The binder covers a largely hydrophobic sheet surface on a bacterial DUF4442 domain-containing protein, together with an exposed strand edge and the neighboring loops. All structures here are computed models of the complex, and the binding outcomes are predictions drawn from them, not measurements.

Target sequence: MGADVAGGYMAMHKANQRGKSVSLAFKSVRGEFHKRPEAAVHFHCVEGEKIDRMLDETARTGERVNQEVHIIATCPTLHGDEPMAEFWLTLSLKIVK

Starting minibinder, 80 residues: GEIKVKIFMKKEGNDYTITAKTDDFSPKVLGLIAAAAAILIVAGADYAEVEIKFPDPDKAKVRVEIDGKTWVEFELDEDQ

Predicted complex (target, then binder):
Amino acid sequence: MGADVAGGYMAMHKANQRGKSVSLAFKSVRGEFHKRPEAAVHFHCVEGEKIDRMLDETARTGERVNQEVHIIATCPTLHGDEPMAEFWLTLSLKIVK
Amino acid sequence: GEIKVKIFMKKEGNDYTITAKTDDFSPKVLGLIAAAAAILIVAGADYAEVEIKFPDPDKAKVRVEIDGKTWVEFELDEDQ
Repeated sequence: MGADVAGGYMAMHKANQRGKSVSLAFKSVRGEFHKRPEAAVHFHCVEGEKIDRMLDETARTGERVNQEVHIIATCPTLHGDEPMAEFWLTLSLKIVK
Repeated sequence: GEIKVKIFMKKEGNDYTITAKTDDFSPKVLGLIAAAAAILIVAGADYAEVEIKFPDPDKAKVRVEIDGKTWVEFELDEDQ
């Protein structure tokens, strides 16, 4: 079953694409496991626009933004596009000047 | 134990793909790598080294290093 996150502040160094620091925390993590991958695993985020909008929103308002993002794990060499596992992560982001 | 994983991010339009080189395919490890993948997406980084430690069977400590510097450390408790 999925793991739960105790949540916490994590220090971000200067590698921010927007030229600003980001405070990131996980409020929750949930997973569903369908099949064991036995070769290289690819993790796909199909909600890149949501993450970009989260960053834009916190940059504009200065307030913390919380949203759930979905990540799918595949094993392309053995199983193509078939989902091996799926994860739902509640990200909490705040731009720190 | 201790697990070290190298992860690589590629952006194609709005689709982010993270490739993980790991010998551990357990659900717990995959979930921790997924969390690290989200961190790379937020940071806009295309490479990181991830160190996972299990001080207890129900706890994992994860360190994400980008450019040789610790970017993020977090803990997960496997608790319902």

In the starting design, the binder's second strand pairs with the target through backbone hydrogen bonds to V41, F43 and C45. Its first helix lies across target L24, F26, F33, F43 and F87, while its fifth strand reaches target M10 and H13. Each variant is made from the current lead, the best design so far, which is initially this one.

## A34W+I41Y+G44Q

Versus the current lead, A34W+I41Y+G44Q is predicted to bind far worse. In the binder helix, A34 originally rests against target F43 and F87, and I41 against C45 and I51, while loop residue G44 only grazes target Q17. The variant cannot be placed reliably on the target. Crowding by the larger side chains is plausible, although no single replacement can be blamed.

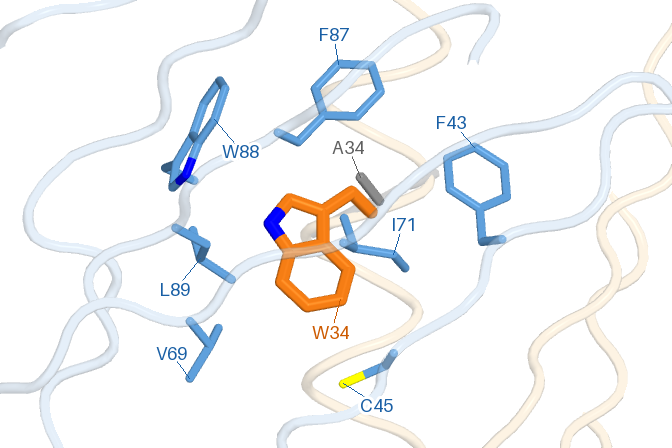
Binder A34W, with the old side chain gray, the new one orange and target residues, including F43, F87 and L89, blue. Only one of the repeated predictions is pictured each time, with dashes for its possible hydrogen bonds; the text follows the consensus of the predictions, so the two can differ.

## L30F+E75Q

L30F+E75Q, compared with the current lead, is predicted to reduce affinity. At helix position 30, phenylalanine keeps leucine's contacts with target F33 and P37 and adds V41 and F87, but binder F25 loses its hold on V41. Position 75, in the fifth strand, trades a marginal contact with target A6 for one with Y9. The added contacts bring no net benefit, and neither replacement is kept.

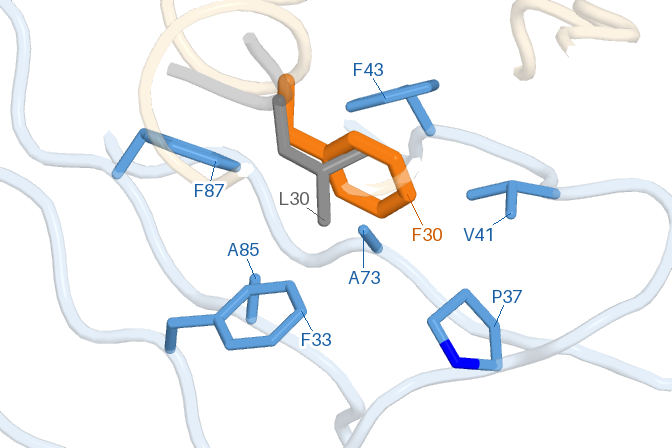
Binder L30F among target F33, P37, V41 and F87.

## A34G

The predicted affinity conferred by A34G trails that of the current lead by a wide margin. Alanine's methyl group sits against target F43 and F87, whereas glycine only skims F43, I71 and L89. Removing the methyl probably leaves a hydrophobic gap, and glycine's flexibility may also weaken the helix. Alanine stays.

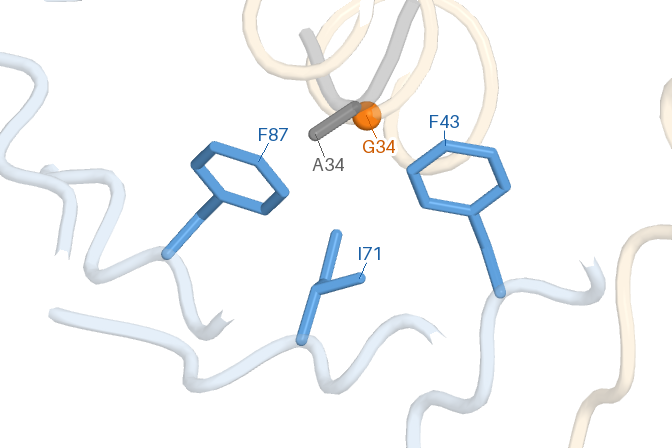
Binder A34G beside target F43, I71 and F87.

## A20G+I33P+A43P

Calculations indicate that A20G+I33P+A43P strongly disfavors complex formation relative to the current lead. Binder A20 originally pairs with the backbone of target V41, I33 contacts target F43, and A43 lightly brushes target A15 to Q17. No dependable arrangement emerges for the variant. Proline cannot donate a helical hydrogen bond and glycine tends to loosen strands, so the binder's own fold may be compromised.

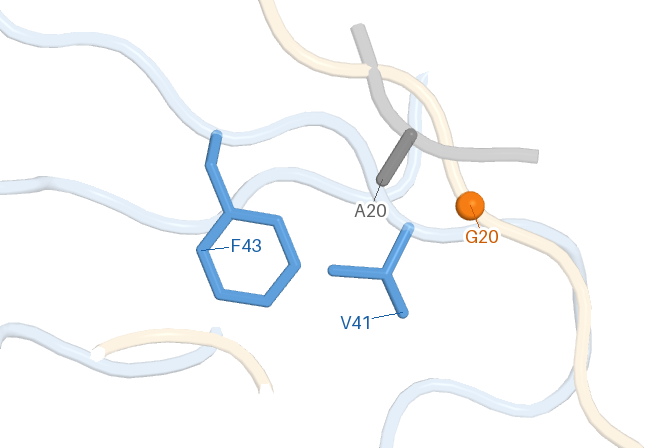
Binder A20G opposite target V41 and F43.

## L30F

What L30F alone does to predicted binding, relative to the current lead, is reduce it. The ring retains target F33 and P37 and extends to V41, F43 and F87, yet touching more residues need not mean fitting them better. A rigid aromatic group may be awkward here, which could also account for the earlier result with E75Q. The starting design remains the lead.

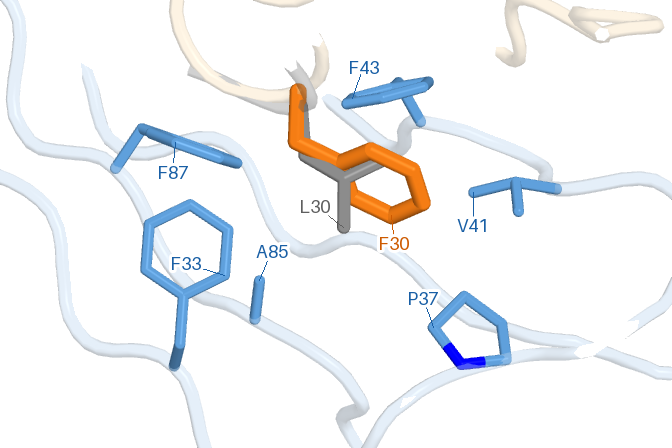
Binder L30F surrounded by target F33, P37, V41, F43 and F87.

## I33R+A38K

Against the current lead, I33R+A38K is expected to bind much more weakly. The original helix residues meet aromatic rings, I33 at target F43 and A38 at target F26, and the variant has no trustworthy placement. Both replacements bring positive charge to a nonpolar surface, where the cost of shedding water is unlikely to be repaid.

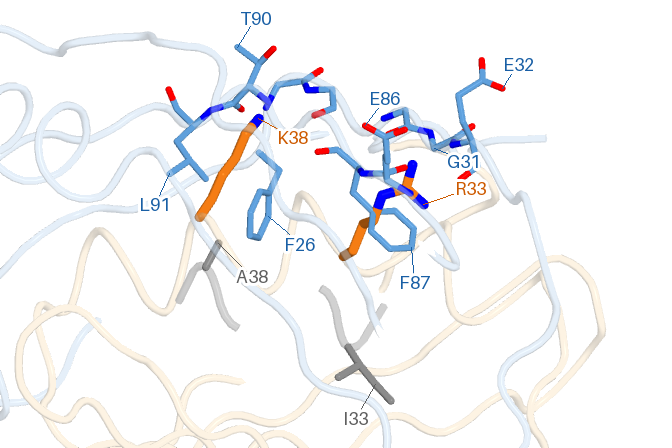
Binder I33R+A38K, laid onto the earlier design's pose, with target residues including F26, E32, F87 and L91.

## K21P+A38M

K21P+A38M, compared with the current lead, is predicted to enhance affinity. Where helix residue A38 reaches only target F26, methionine also reaches I51, V69 and I71. Loop residue K21 has no stable partner, and proline merely grazes target A40. Binder F25 loses contact with target R36, and binder I41 with target I51. A flexible, nonpolar side chain filling spare space is the likeliest explanation, though the replacements are not tested separately. Both are carried forward.

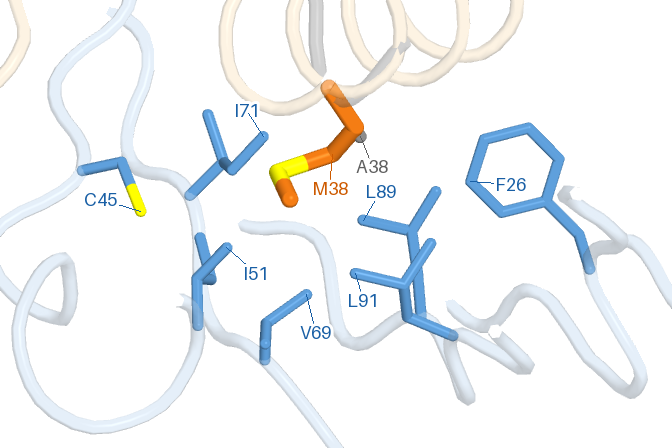
Binder A38M amid target F26, I51, V69 and I71.

## A34P

The computed affinity with A34P falls far below that of the current lead. Alanine's fit against target F43 and F87 gives way to a complex too uncertain to interpret. Although proline is small and nonpolar, it probably distorts the middle of the helix that presents the main hydrophobic face.

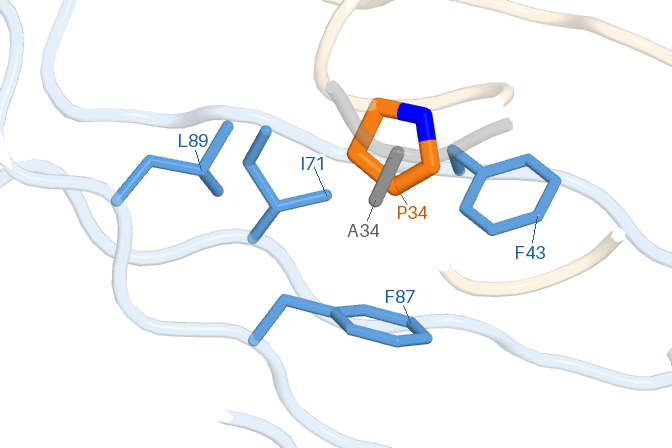
Binder A34P near target F43, I71, F87 and L89.

## T17F

Calculations indicate that T17F makes complex formation much less favorable than for the current lead. On the pairing strand, threonine lies against target H42, while phenylalanine lies against H44 instead. New contacts from binder D15 to target H44 and from binder V42 to target M12 do not compensate. Threonine's strand preference and small polar side chain may suit this histidine pair, but the contacts alone do not explain so large a loss.

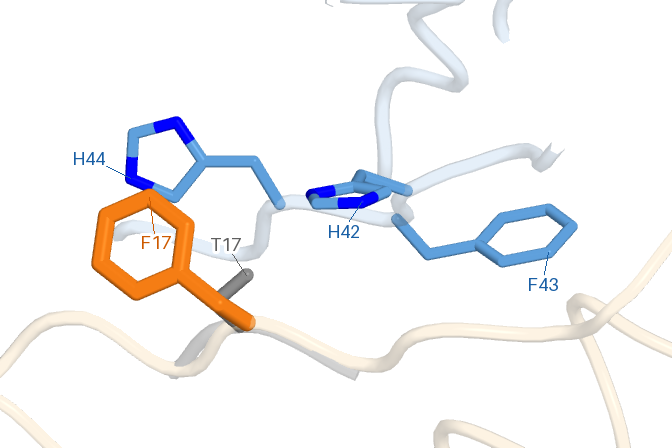
Binder T17F alongside target H42, F43 and H44.

## N14R+D15F

The modeled effect of N14R+D15F, relative to the current lead, is to reduce binding. Loop residue N14 hydrogen-bonds to target E49 and, backbone to backbone, to G48. Arginine stays against E49 but loses those bonds, despite its complementary charge. Strand position 15 contacts target V46 either way, and binder A20 gains target F43. The lost hydrogen bonds offer a plausible cause, and the pair is dropped.

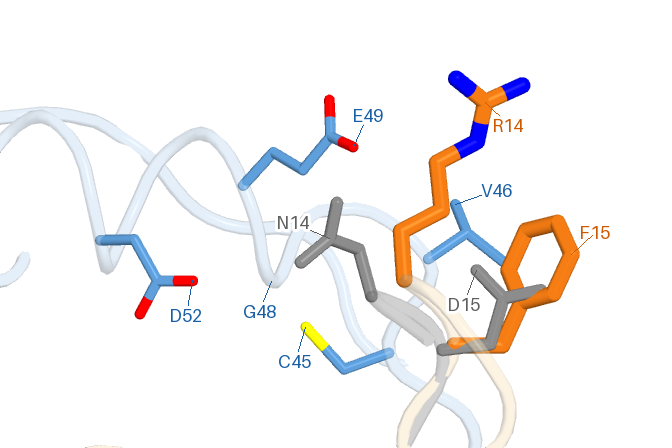
Binder N14R+D15F beside target V46, G48 and E49.

## M38I+I41F

Versus the current lead, M38I+I41F is predicted to bind far worse. In the helix, I38 keeps target F26, V69 and I71, loses I51 and gains L89 and L91. Position 41 exchanges target C45 for G48, I51 and a backbone hydrogen bond to K14. Binder I39 gains target M10, but binder N14 loses its backbone bond to target G48. These scattered shifts suggest that branching at 38, bulk at 41, or both disturb the seating of the helix.

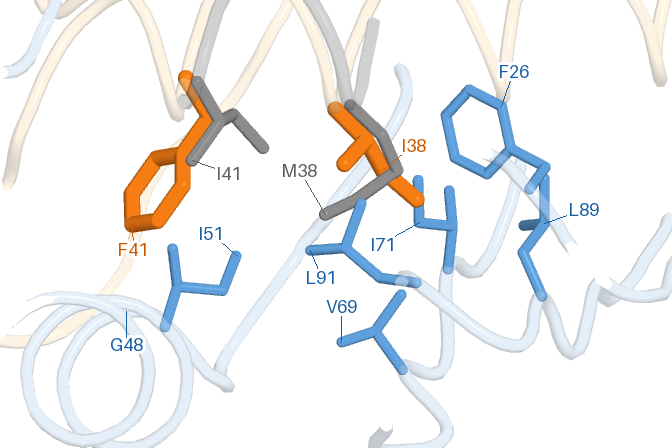
Binder M38I+I41F with target F26, G48, I51, V69 and I71.

## A34F+I41L

A34F+I41L is predicted to lower affinity sharply compared with the current lead. Binder A34 ordinarily meets target F43 and F87, and I41 meets target C45, but the variant yields no credible binding geometry. The leucine's contribution is unresolved. Together with the tryptophan, glycine and proline variants, the result suggests that position 34 needs a small residue that favors a helix.

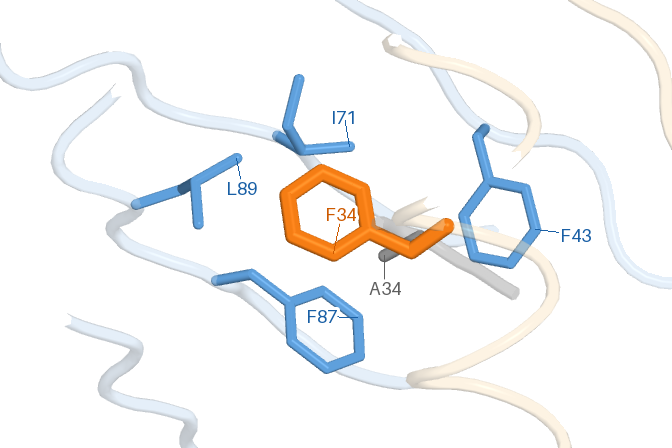
Binder A34F facing target F43, I71, F87 and L89.

## L30V

The expected affinity conferred by L30V lags far behind that of the current lead. In this lead, L30 touches target F33, P37, V41 and F87. Valine keeps F33 and F87 and picks up F43, but no longer reaches P37 or V41. It is shorter and less suited to a helix, and since phenylalanine also fares worse, leucine's particular length and shape appear to matter.

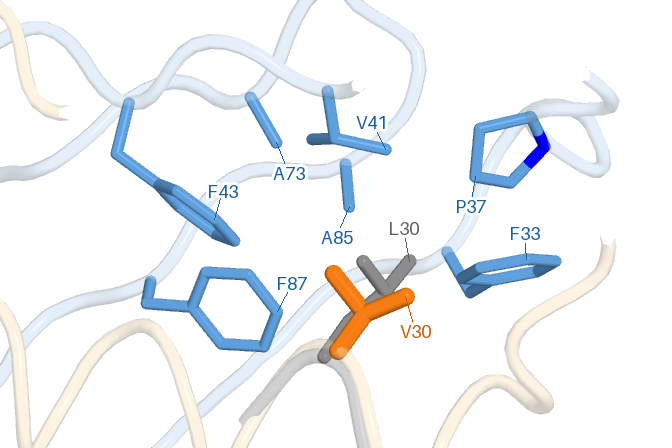
Binder L30V among target F33, P37, V41, F43 and F87.

## A35Q

Calculations indicate that A35Q favors complex formation relative to the current lead. Glutamine preserves this helix position's contact with target F26 and extends to V29. Binder A37 gains target F43 and binder M38 gains target L89, while binder F74 loses target M10. Glutamine's methylene groups may cover nonpolar surface while its amide stays accessible to water. The replacement joins K21P+A38M in the lead.

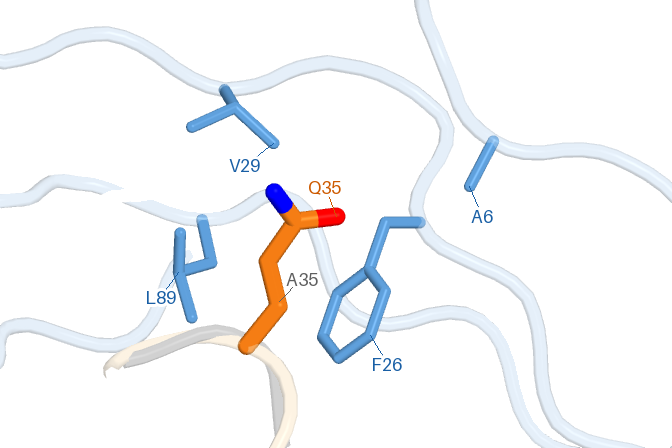
Binder A35Q near target A6, F26, V29 and L89.

## D15S+F25Y+G31T

What D15S+F25Y+G31T does to predicted binding, relative to the current lead, is essentially nothing. Strand position 15 remains against target V46. Tyrosine at loop position 25 keeps target V41 and adds R36 through A39, and threonine at helix position 31 turns a glancing contact with target F87 into a closer one. However, binder L30 loses target F87 and binder A37 loses target F43. Gains and losses may cancel, and the lead is unchanged.

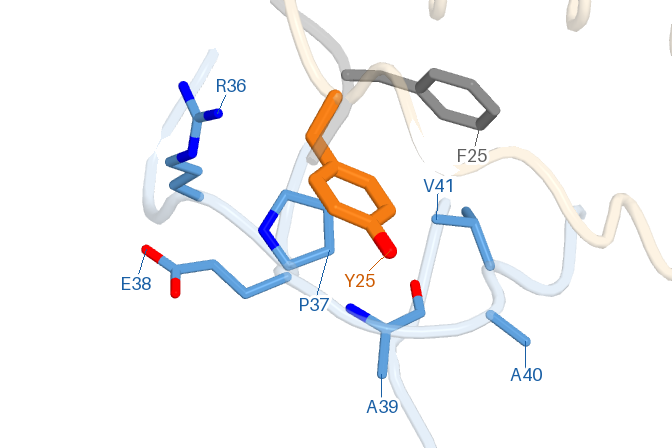
Binder F25Y beside target residues R36 through V41.

## T19V+G31T+Y47E

Versus the current lead, T19V+G31T+Y47E is predicted to bind better. On the pairing strand, valine retains threonine's branched shape and its contact with target H42. T31 again settles against target F87, which glycine scarcely reaches, and third-strand position 47 has no persistent target contact before or after. Binder L30 loses target V41 and F87, and binder A37 loses target F43. Covering F87 may help, but G31T also appears in the preceding neutral variant, so it cannot take the credit alone. All three replacements are kept.

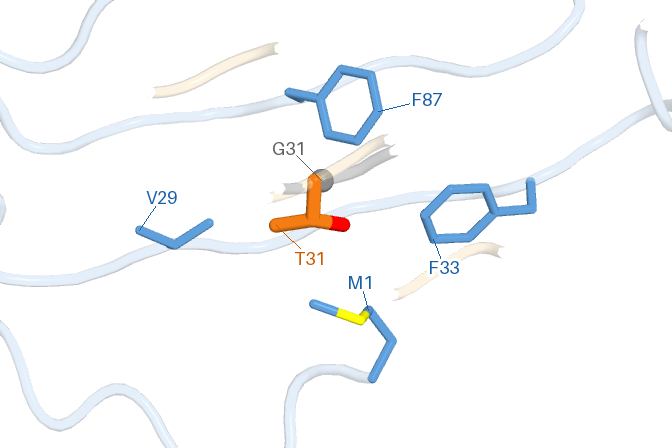
Binder G31T with target V29, F33 and F87.

## D79P

D79P, compared with the current lead, is predicted to leave affinity about the same. The aspartate, in the binder's terminal loop, only brushes target D4, and proline makes no lasting contact. This peripheral position probably contributes little, and the replacement is not adopted.

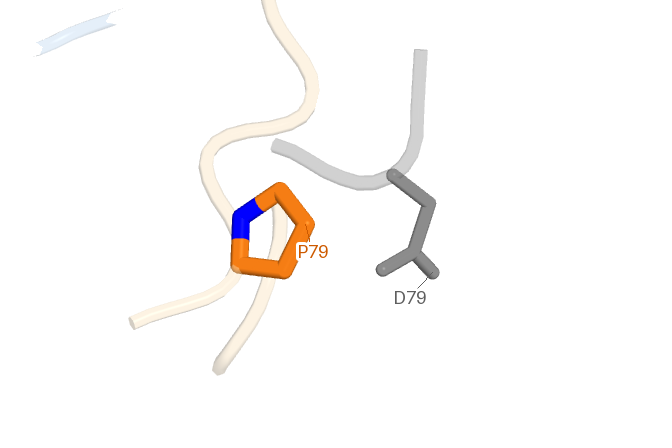
Binder D79P, with the old binder laid onto the new pose and no target residue near enough to be drawn.

## The resulting design

The best design overall carries T19V+K21P+G31T+A35Q+A38M+Y47E. It is predicted to bind far better than the starting design, and its interface is modeled with confidence.

Final sequence: GEIKVKIFMKKEGNDYTIVAPTDDFSPKVLTLIAQAAMILIVAGADEAEVEIKFPDPDKAKVRVEIDGKTWVEFELDEDQ

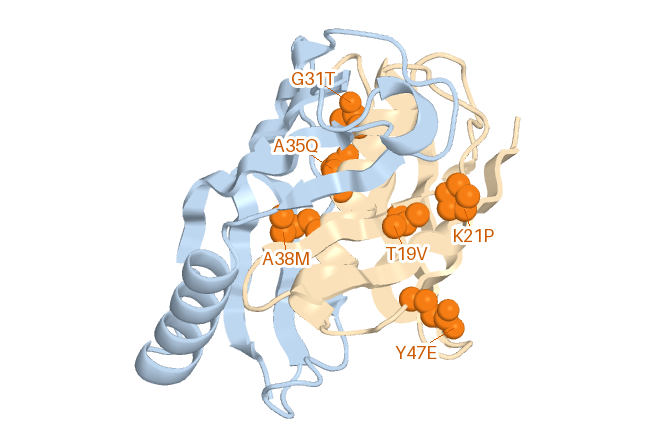
The whole final complex, with the target pale blue, the binder pale orange and side chains that differ from the start as orange spheres.

The predictions favor a binder that pairs a strand with the target's exposed edge and lays a closely fitted helix across its hydrophobic sheet. Binder Y16, I18 and A20 supply backbone hydrogen bonds to target C45, F43 and V41. Compact, branched residues at 17 and 19 lie over target H42 and H44, asparagine at 14 bonds to target G48 and E49, and an aromatic residue at 25 covers the target loop around P37.

Along the binder helix, the preferred side chain depends on the space available: leucine at 30, alanine at 34 against target F43 and F87, and glutamine at 35 reaching target V29. Long, flexible methionine at 38 and threonine at 31 also belong to the favored design, although each enters with other replacements. Aliphatic residues at 33, 39, 41 and 42 complete the face.

The predictions argue against glycine or proline at binder position 34, valine or phenylalanine at 30, and phenylalanine at 17. With less certainty, because the evidence comes from combined replacements, they also discourage aromatic bulk at 34 and 41, positive charge at 33 and 38, prolines elsewhere in the helix, and changes that sacrifice the hydrogen bonds of binder N14.